Researcher: A methionine projects from a helix of guanine deaminase, beside an exposed strand. That is the site for this nanobody.

The target sequence: MSNTFMQQAIEMAVANVRRGGGPFAALVVKDGIVIASGANQVTRSNDPTAHAEIVAIREACRVLGDFQLPGCEIYTTCEPCPMCLGAIYWARPAAVYYAATHQAAALAGFDDSFIYHEIQHPPDRRAIPMIRTGEESAVLPFEEWSRKPDRRRY

The starting binder: EVQLVESGGGVVQPGRSLRLSCAASGFTISDYNMHWVRQAPGKGLEWIGNILTNGFAFYNPSLKSLVTISRDDSTNTLYLQMNSLRAEDTAIYYCARVGGSDVGKKFKKKGQASWGKGTLVTVSS

The predicted pose of the binder on its target:
């Protein structure tokens, strides 16, 4: 079979459909070795955040004992959605490789265009109401953070 | 105490198959990526493959289709199935647990992870 990381991820994605998940898989690679993998388990686990990239990132961090993925490459079978893109930027991998595009995913019924539209609106114009409250003390957690000399920045 | 004990080695004829075992104690093997590594006489360590916490296995491309890694979580045991054995497969075979800063490193020297003592496989006619 597959001799490339992407081909192995694609095989996982196909197998995942047969097991009742979405058609997505991802691998985290460090120093030429796959250290973590994930496949879509949104409906299987009742977890709307359980996209392949999120599952793979969480497992890689657990295995590494780190909250980021320095020196790692991510191979994901489909172009990351806005949620996964945000997770990837916080994980700080060295590179991301993808195969299928947004258009292919959309044709298969996984259309994330609504999120891109919503991000462009200010909070008070979004379809999900986002209401600011408690603003007079909102700074307190950040003040506590700034006072902590052993804080690990990220 | 973490312990890894390999077994199942011995003398086998070329073309035959052999299954090696690695009994783990002091930890749950499904919580870690587990690896098989070998060292042929007069050579360096060669990574064979791993099995991830989710049960998927990945292999050295030069050995793909010749080996299969699996584990039995109920017995806390890692396995290496080797098929179509050749004289060049003669080696000491080790299982290893890798964690923390050692995750992802190619196996260039022993002592960067928890290792077993190894089991000798000799392929000889």
């Amino acid at each position: 079979m597959s001799n490339t990381f992407m081909q192995q991820a694609i095989e996982m994605a196909v197998a995942n459909v047969r097991r009742g998940g979405g058609p997505f898989a991802a691998l985290v690679v460090k120093d030429g070795i796959v250290i973590a993998s994930g496949a879509n388990q949104v409906t299987r686990s009742n977890d709307p955040t359980a996209h392949a990239e999120i599952v793979a990132i969480r497992e890689a961090c657990r295995v590494l004992g780190d909250f980021q993925l320095p020196g790692c490459e991510i191979y994901t079978t489909c172009e990351p959605c806005p949620m996964c893109l945000g997770a990837i930027y916080w994980a700080r991998p060295a590179a991301v490789y993808y195969a299928a595009t947004h258009q292919a995913a959309a044709l298969a019924g996984f259309d994330d265009s609504f999120i891109y539209h919503e991000i462009q609106h200010p909070p008070d114009r979004r379809a999900i109401p986002m209401i600011r409250t408690g603003e007079e003390s909102a700074v307190l957690p950040f003040e506590e953070w700034s006072r902590k000399p052993d804080r690990r920045r990220y | 105490e973490v312990q890894l004990v390999e077994s199942g080695g011995g003398v086998v004829q070329p073309g035959r198959s052999l299954r090696l075992s690695c009994a783990a104690s002091g930890f749950t093997i499904s919580d870690y990526n587990m690896h098989w590594v070998r060292q042929a006489p007069g050579k360096g360590l060669e990574w064979i493959g791993n099995i991830l916490t989710n049960g998927f296995a990945f292999y050295n491309p030069s050995l793909k289709s010749l080996v299969t890694i699996s584990r039995d979580d109920s017995t806390n045991t890692l396995y290496l199935q080797m098929n179509s054995l050749r004289a060049e497969d003669t080696a000491i075979y080790y299982c290893a647990r890798v964690g923390g800063s050692d995750v992802g490193k190619k196996f260039k020297k022993k002592g960067q992870a928890s290792w077993g003592k190894g089991t000798l496989v000799t392929v000889s006619s």

Numbering runs sequentially along each chain, not by an antibody scheme. What touches what?

Modeller: Every structure and outcome here is a prediction model's view, not a laboratory measurement. In CDR2, binder F56 rests on that methionine, target M12, while binder F58 and L52 cover the adjoining strands. Binder N33 and N50 hydrogen-bond to strand backbone, and framework W47 leans on target I33.

Researcher: Is N33V+T53N+V103I a gain or a loss for binding?

Modeller: A large predicted loss. Originally, N33 in CDR1 bonds to the backbone of target I35, T53 in CDR2 bonds to target E59, and V103 in CDR3 nestles against target I35, V63 and L64. The candidate cannot be placed reliably, and no single change can be blamed.

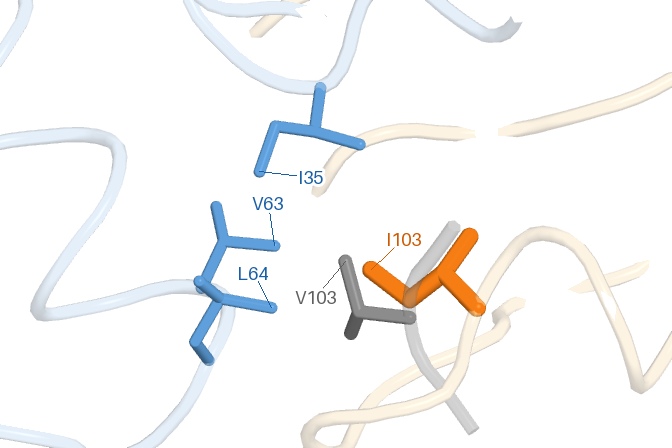
V103I beside target I35, V63 and L64, with the old side chain gray, the new one orange and target residues blue. Here and below, any dashes link polar atoms that lie close in one sampled model; the text goes by what most predictions agree on, which may be fewer bonds.

Researcher: Claim: F56E and the running best bind about equally. True or false?

Modeller: False; predicted binding is far worse. The ring covering target M12 becomes a carboxylate, and no dependable pose emerges. A charge is probably a poor partner for that greasy side chain.

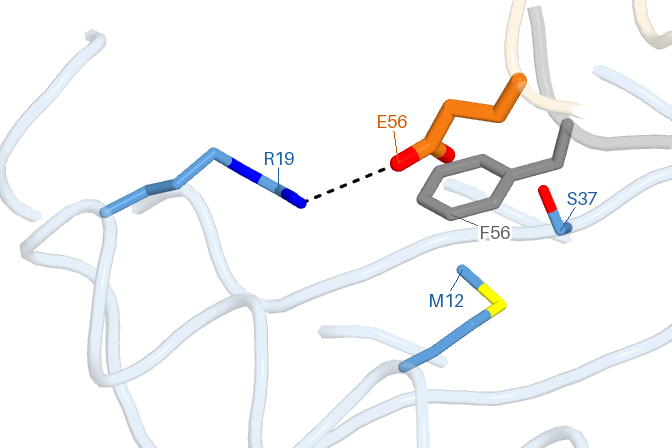
F56E with target M12, R19 and S37.

Researcher: Give me a call on L52T: keep, cut or indifferent?

Modeller: Cut; modelled binding worsens. The leucine lies across target V34, I35 and A36. Threonine is shorter and more polar, so it may cover that stretch poorly, though its placement is uncertain.

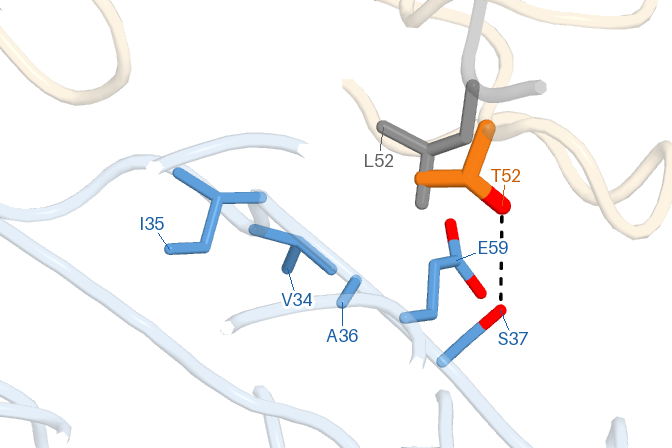
L52T with target V34, I35, A36, S37 and E59.

Researcher: How would binding shift with F58L?

Modeller: It is expected to weaken sharply. The phenylalanine sits against target Q8, L27 and V34, whereas the leucine candidate has no trustworthy pose. Leucine is also hydrophobic, which suggests that the ring's size or flatness matters.

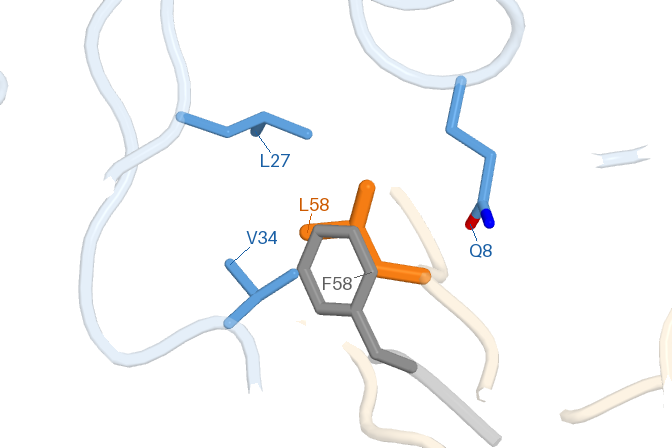
F58L with target Q8, L27 and V34.

Researcher: Is F56W a gain or a loss?

Modeller: A predicted gain, making it the running best. Tryptophan retains the contact with target M12 and reaches target A15, about one helical turn along. The broader ring plausibly covers more nonpolar surface, outweighing a lost hydrogen bond from the backbone of binder D31 to target R62.

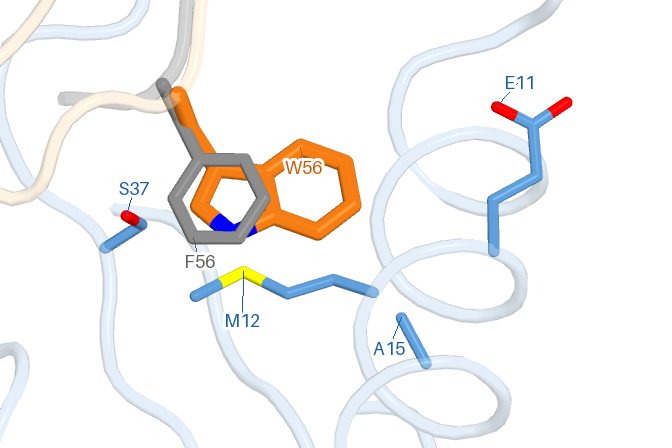
F56W with target E11, M12, A15 and S37.

Researcher: True or false: adding N33L+N50F+V103F leaves binding about equal?

Modeller: False; computed binding is far worse, with no reliable pose. Leucine and phenylalanine cannot replace the asparagines' side-chain bonds to the backbone of target I35 and V34. Binder F103 might also crowd the valine's place by target V63 and L64, but these effects are not separated.

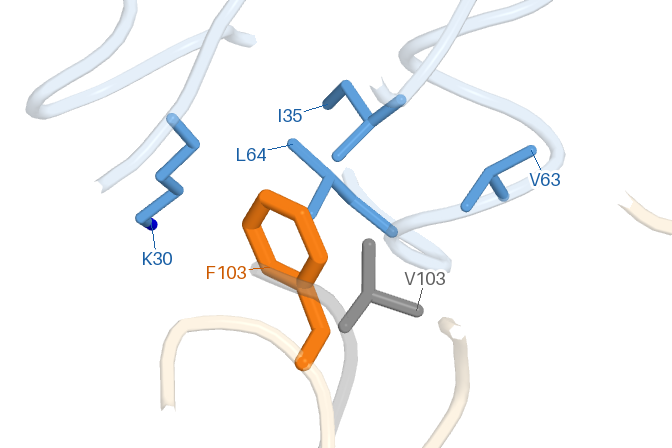
V103F with target K30, I35, V63 and L64.

Researcher: Keep, cut or indifferent on W56I+F58K+K106R?

Modeller: Cut; predicted binding falls steeply, and the new contacts are unclear. Binder K106 in CDR3 only grazes target D31 and I33, so I suspect the removal of both rings, one over target M12 and one over target L27 and V34.

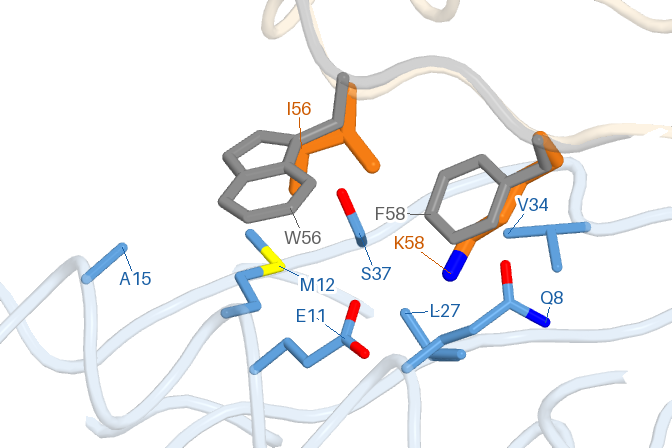
F58K and W56I laid onto the earlier design's pose, near target Q8, M12, A15, L27 and V34.

Researcher: What would T53H+N54D+F58P do to binding?

Modeller: The prediction is a large weakening, without a credible pose. Binder T53 and N54 bond to target E59 and S37, respectively, and both are replaced. Proline also removes the ring over target V34 and may distort CDR2. Any of these could contribute.

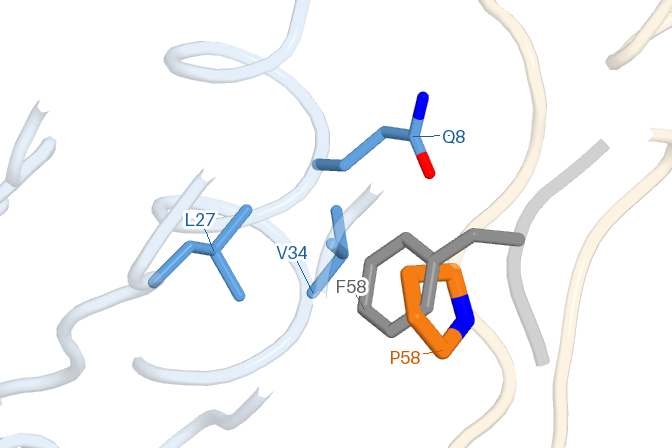
F58P with target Q8, L27 and V34.

Researcher: Gain or loss for F58Y+Y59V+K106I?

Modeller: A modelled gain, and all three changes join the running best. Binder Y58 preserves the ring's contacts and adds a hydrogen bond to target S37, as its hydroxyl allows. Binder position 59, previously without a steady partner, now bonds through its backbone to target Q8. I106 makes no consistent contact.

Elsewhere, binder W47 gains target F5 and G32, and W56 gains target E11. Binder L52, T53 and V103 lose their contacts with target I35, E59 and L64, respectively. This candidate alone cannot apportion the credit.

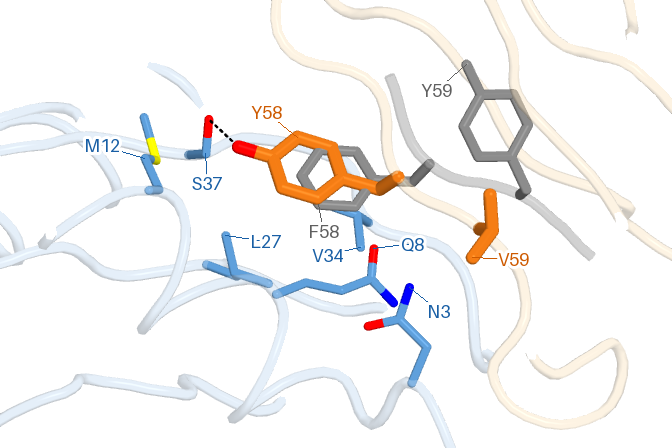
F58Y and Y59V with target N3, Q8, M12, L27, V34 and S37.

Researcher: Claim: A57D binds about as well as the running best. True or false?

Modeller: False; it is predicted to bind worse. Alanine and aspartate at this CDR2 position both merely brush target Q8, so the contacts do not explain the drop.

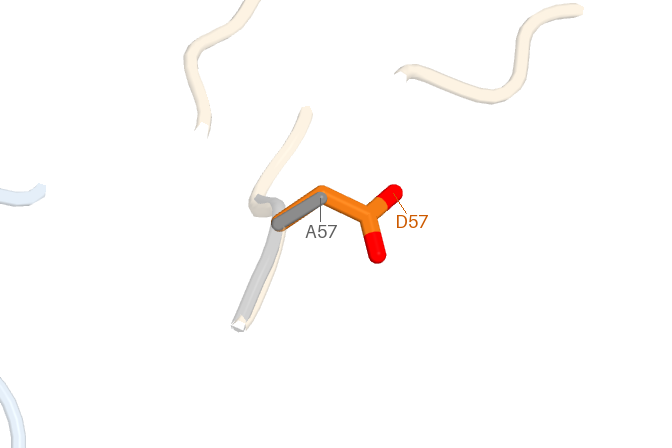
A57D, with no target residue close enough to be drawn.

Researcher: Your call on N50S+Y58G+G100M?

Modeller: Cut; computed binding is much worse. Binder S50 loses the bond to target V34's backbone, and G58 gives up the tyrosine's packing and its bond to target S37. In CDR3, M100 presses on target V63, which glycine only skims. Binder W56 trades target E11 and A15 for Q8 and L27, perhaps sliding toward the vacated space, and binder L52 gains target S37. Those additions apparently cannot compensate.

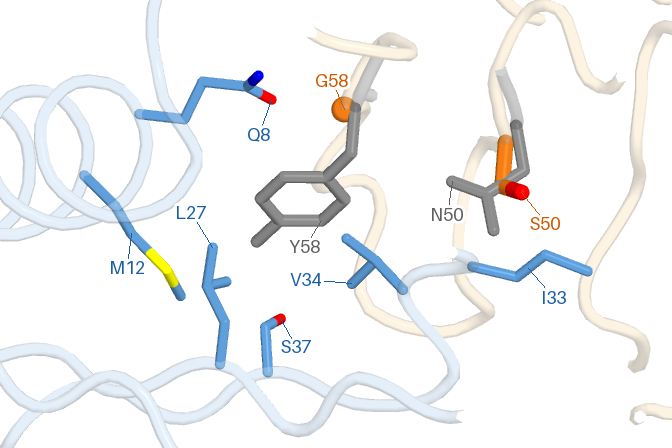
Y58G and N50S with target Q8, M12, L27, I33, V34 and S37.

Researcher: How would binding shift if the binder took on N50M?

Modeller: It is expected to weaken greatly, and the pose becomes uncertain. Methionine lacks the amide that bonds to target V34's backbone. An exposed strand edge offers unpaired polar groups, so this spot probably needs a hydrogen-bonding partner of suitable reach.

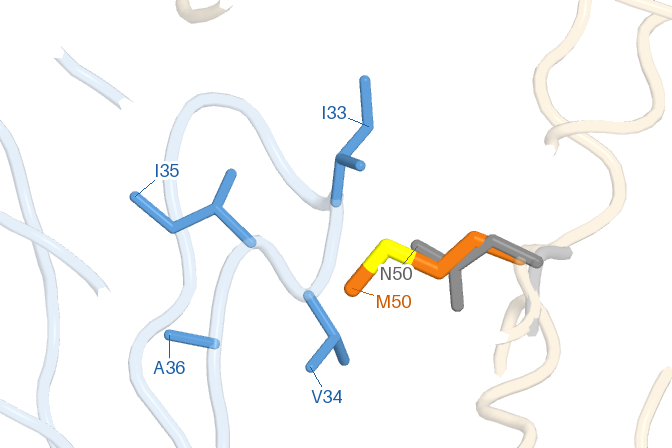
N50M laid onto the earlier design's pose, with target I33, V34, I35 and A36.

Researcher: Is W56K a gain or a loss?

Modeller: A large predicted loss. The ring spanning target E11, M12 and A15 gives way to a positive charge near target R19. Repulsion may contribute, but negatively charged glutamate also fares badly here, so lost ring packing is the likelier common cause.

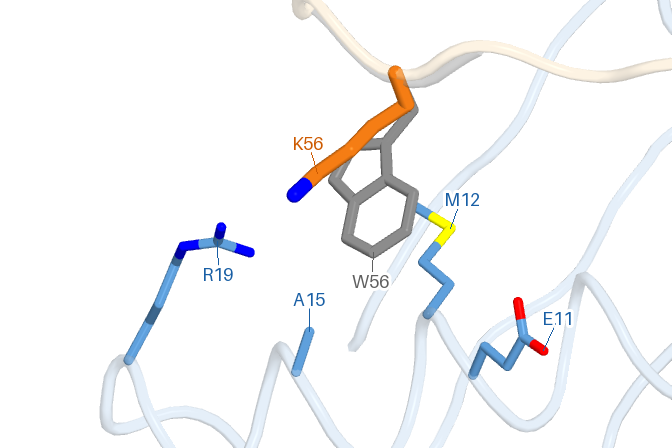
W56K with target E11, M12, A15 and R19.

Researcher: True or false: F107K and the running best bind about equally?

Modeller: False; modelled binding improves, and this becomes the running best. Like the phenylalanine, this CDR3 lysine lies against target I33, but it also bonds to the backbone of target D31. Its hydrocarbon stem and polar tip seem suited to a spot where nonpolar strand surface meets a loop.

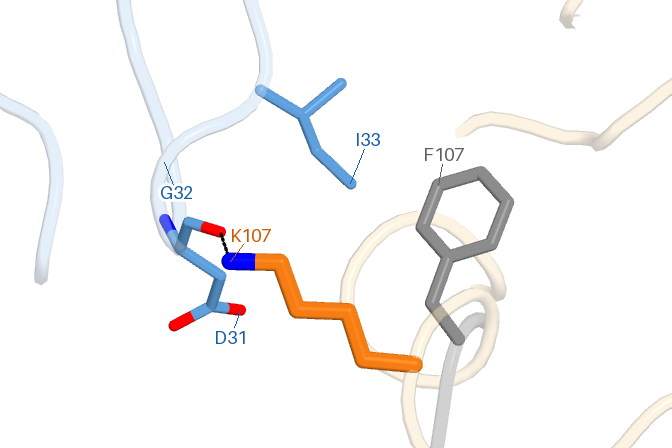
F107K with target D31, G32 and I33.

Researcher: Keep, cut or indifferent on V59Y?

Modeller: Cut; predicted binding worsens. Restoring tyrosine removes the backbone bond to target Q8, and binder P61 loses target T4, although binder V103 regains target L64. This isolates a contribution from valine, which may let the backbone settle closer to the target.

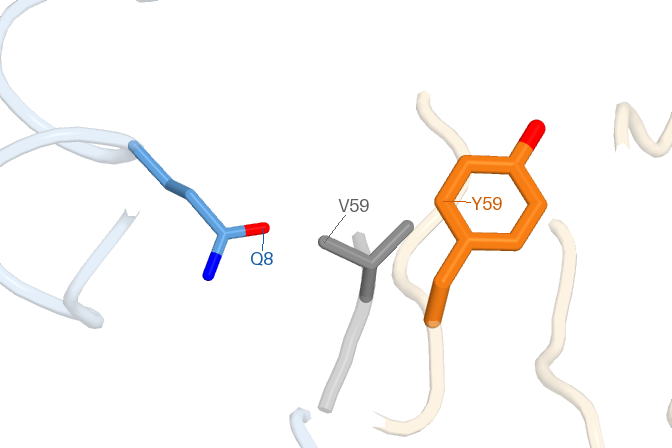
V59Y with target Q8.

Researcher: Which design comes out best overall?

Modeller: The one carrying F56W+F58Y+Y59V+K106I+F107K. It is predicted to bind far better than the start, with a confidently modelled interface.

Its sequence: EVQLVESGGGVVQPGRSLRLSCAASGFTISDYNMHWVRQAPGKGLEWIGNILTNGWAYVNPSLKSLVTISRDDSTNTLYLQMNSLRAEDTAIYYCARVGGSDVGKIKKKKGQASWGKGTLVTVSS

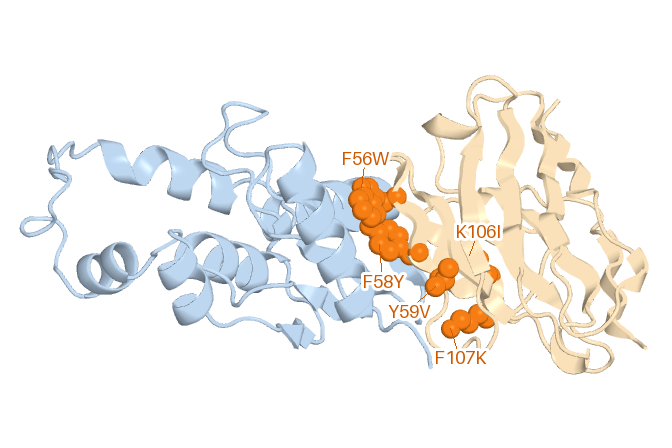
The whole final complex, with the target pale blue, the binder pale orange and side chains that differ from the start as orange spheres.

Researcher: What does this target want from a binder?

Modeller: The predictions favor two aromatic rings in CDR2: tryptophan at 56 over target E11, M12 and A15, and a ring at 58 over target Q8, L27 and V34. Tyrosine there also bonds to target S37, though its separate benefit is untested.

Along the strand, they favor binder N50 for backbone hydrogen bonding and leucine over threonine at 52. Binder N33 and N54 supply further bonds, but are varied only alongside other changes. Around the edges, valine is preferred to tyrosine at 59, and lysine to phenylalanine at 107, where it joins binder W47, V103 and I106 around target I33.

They disfavor either charge at binder position 56, aspartate at 57, losing the ring at 58, and trading the amide at 50 for a greasy side chain.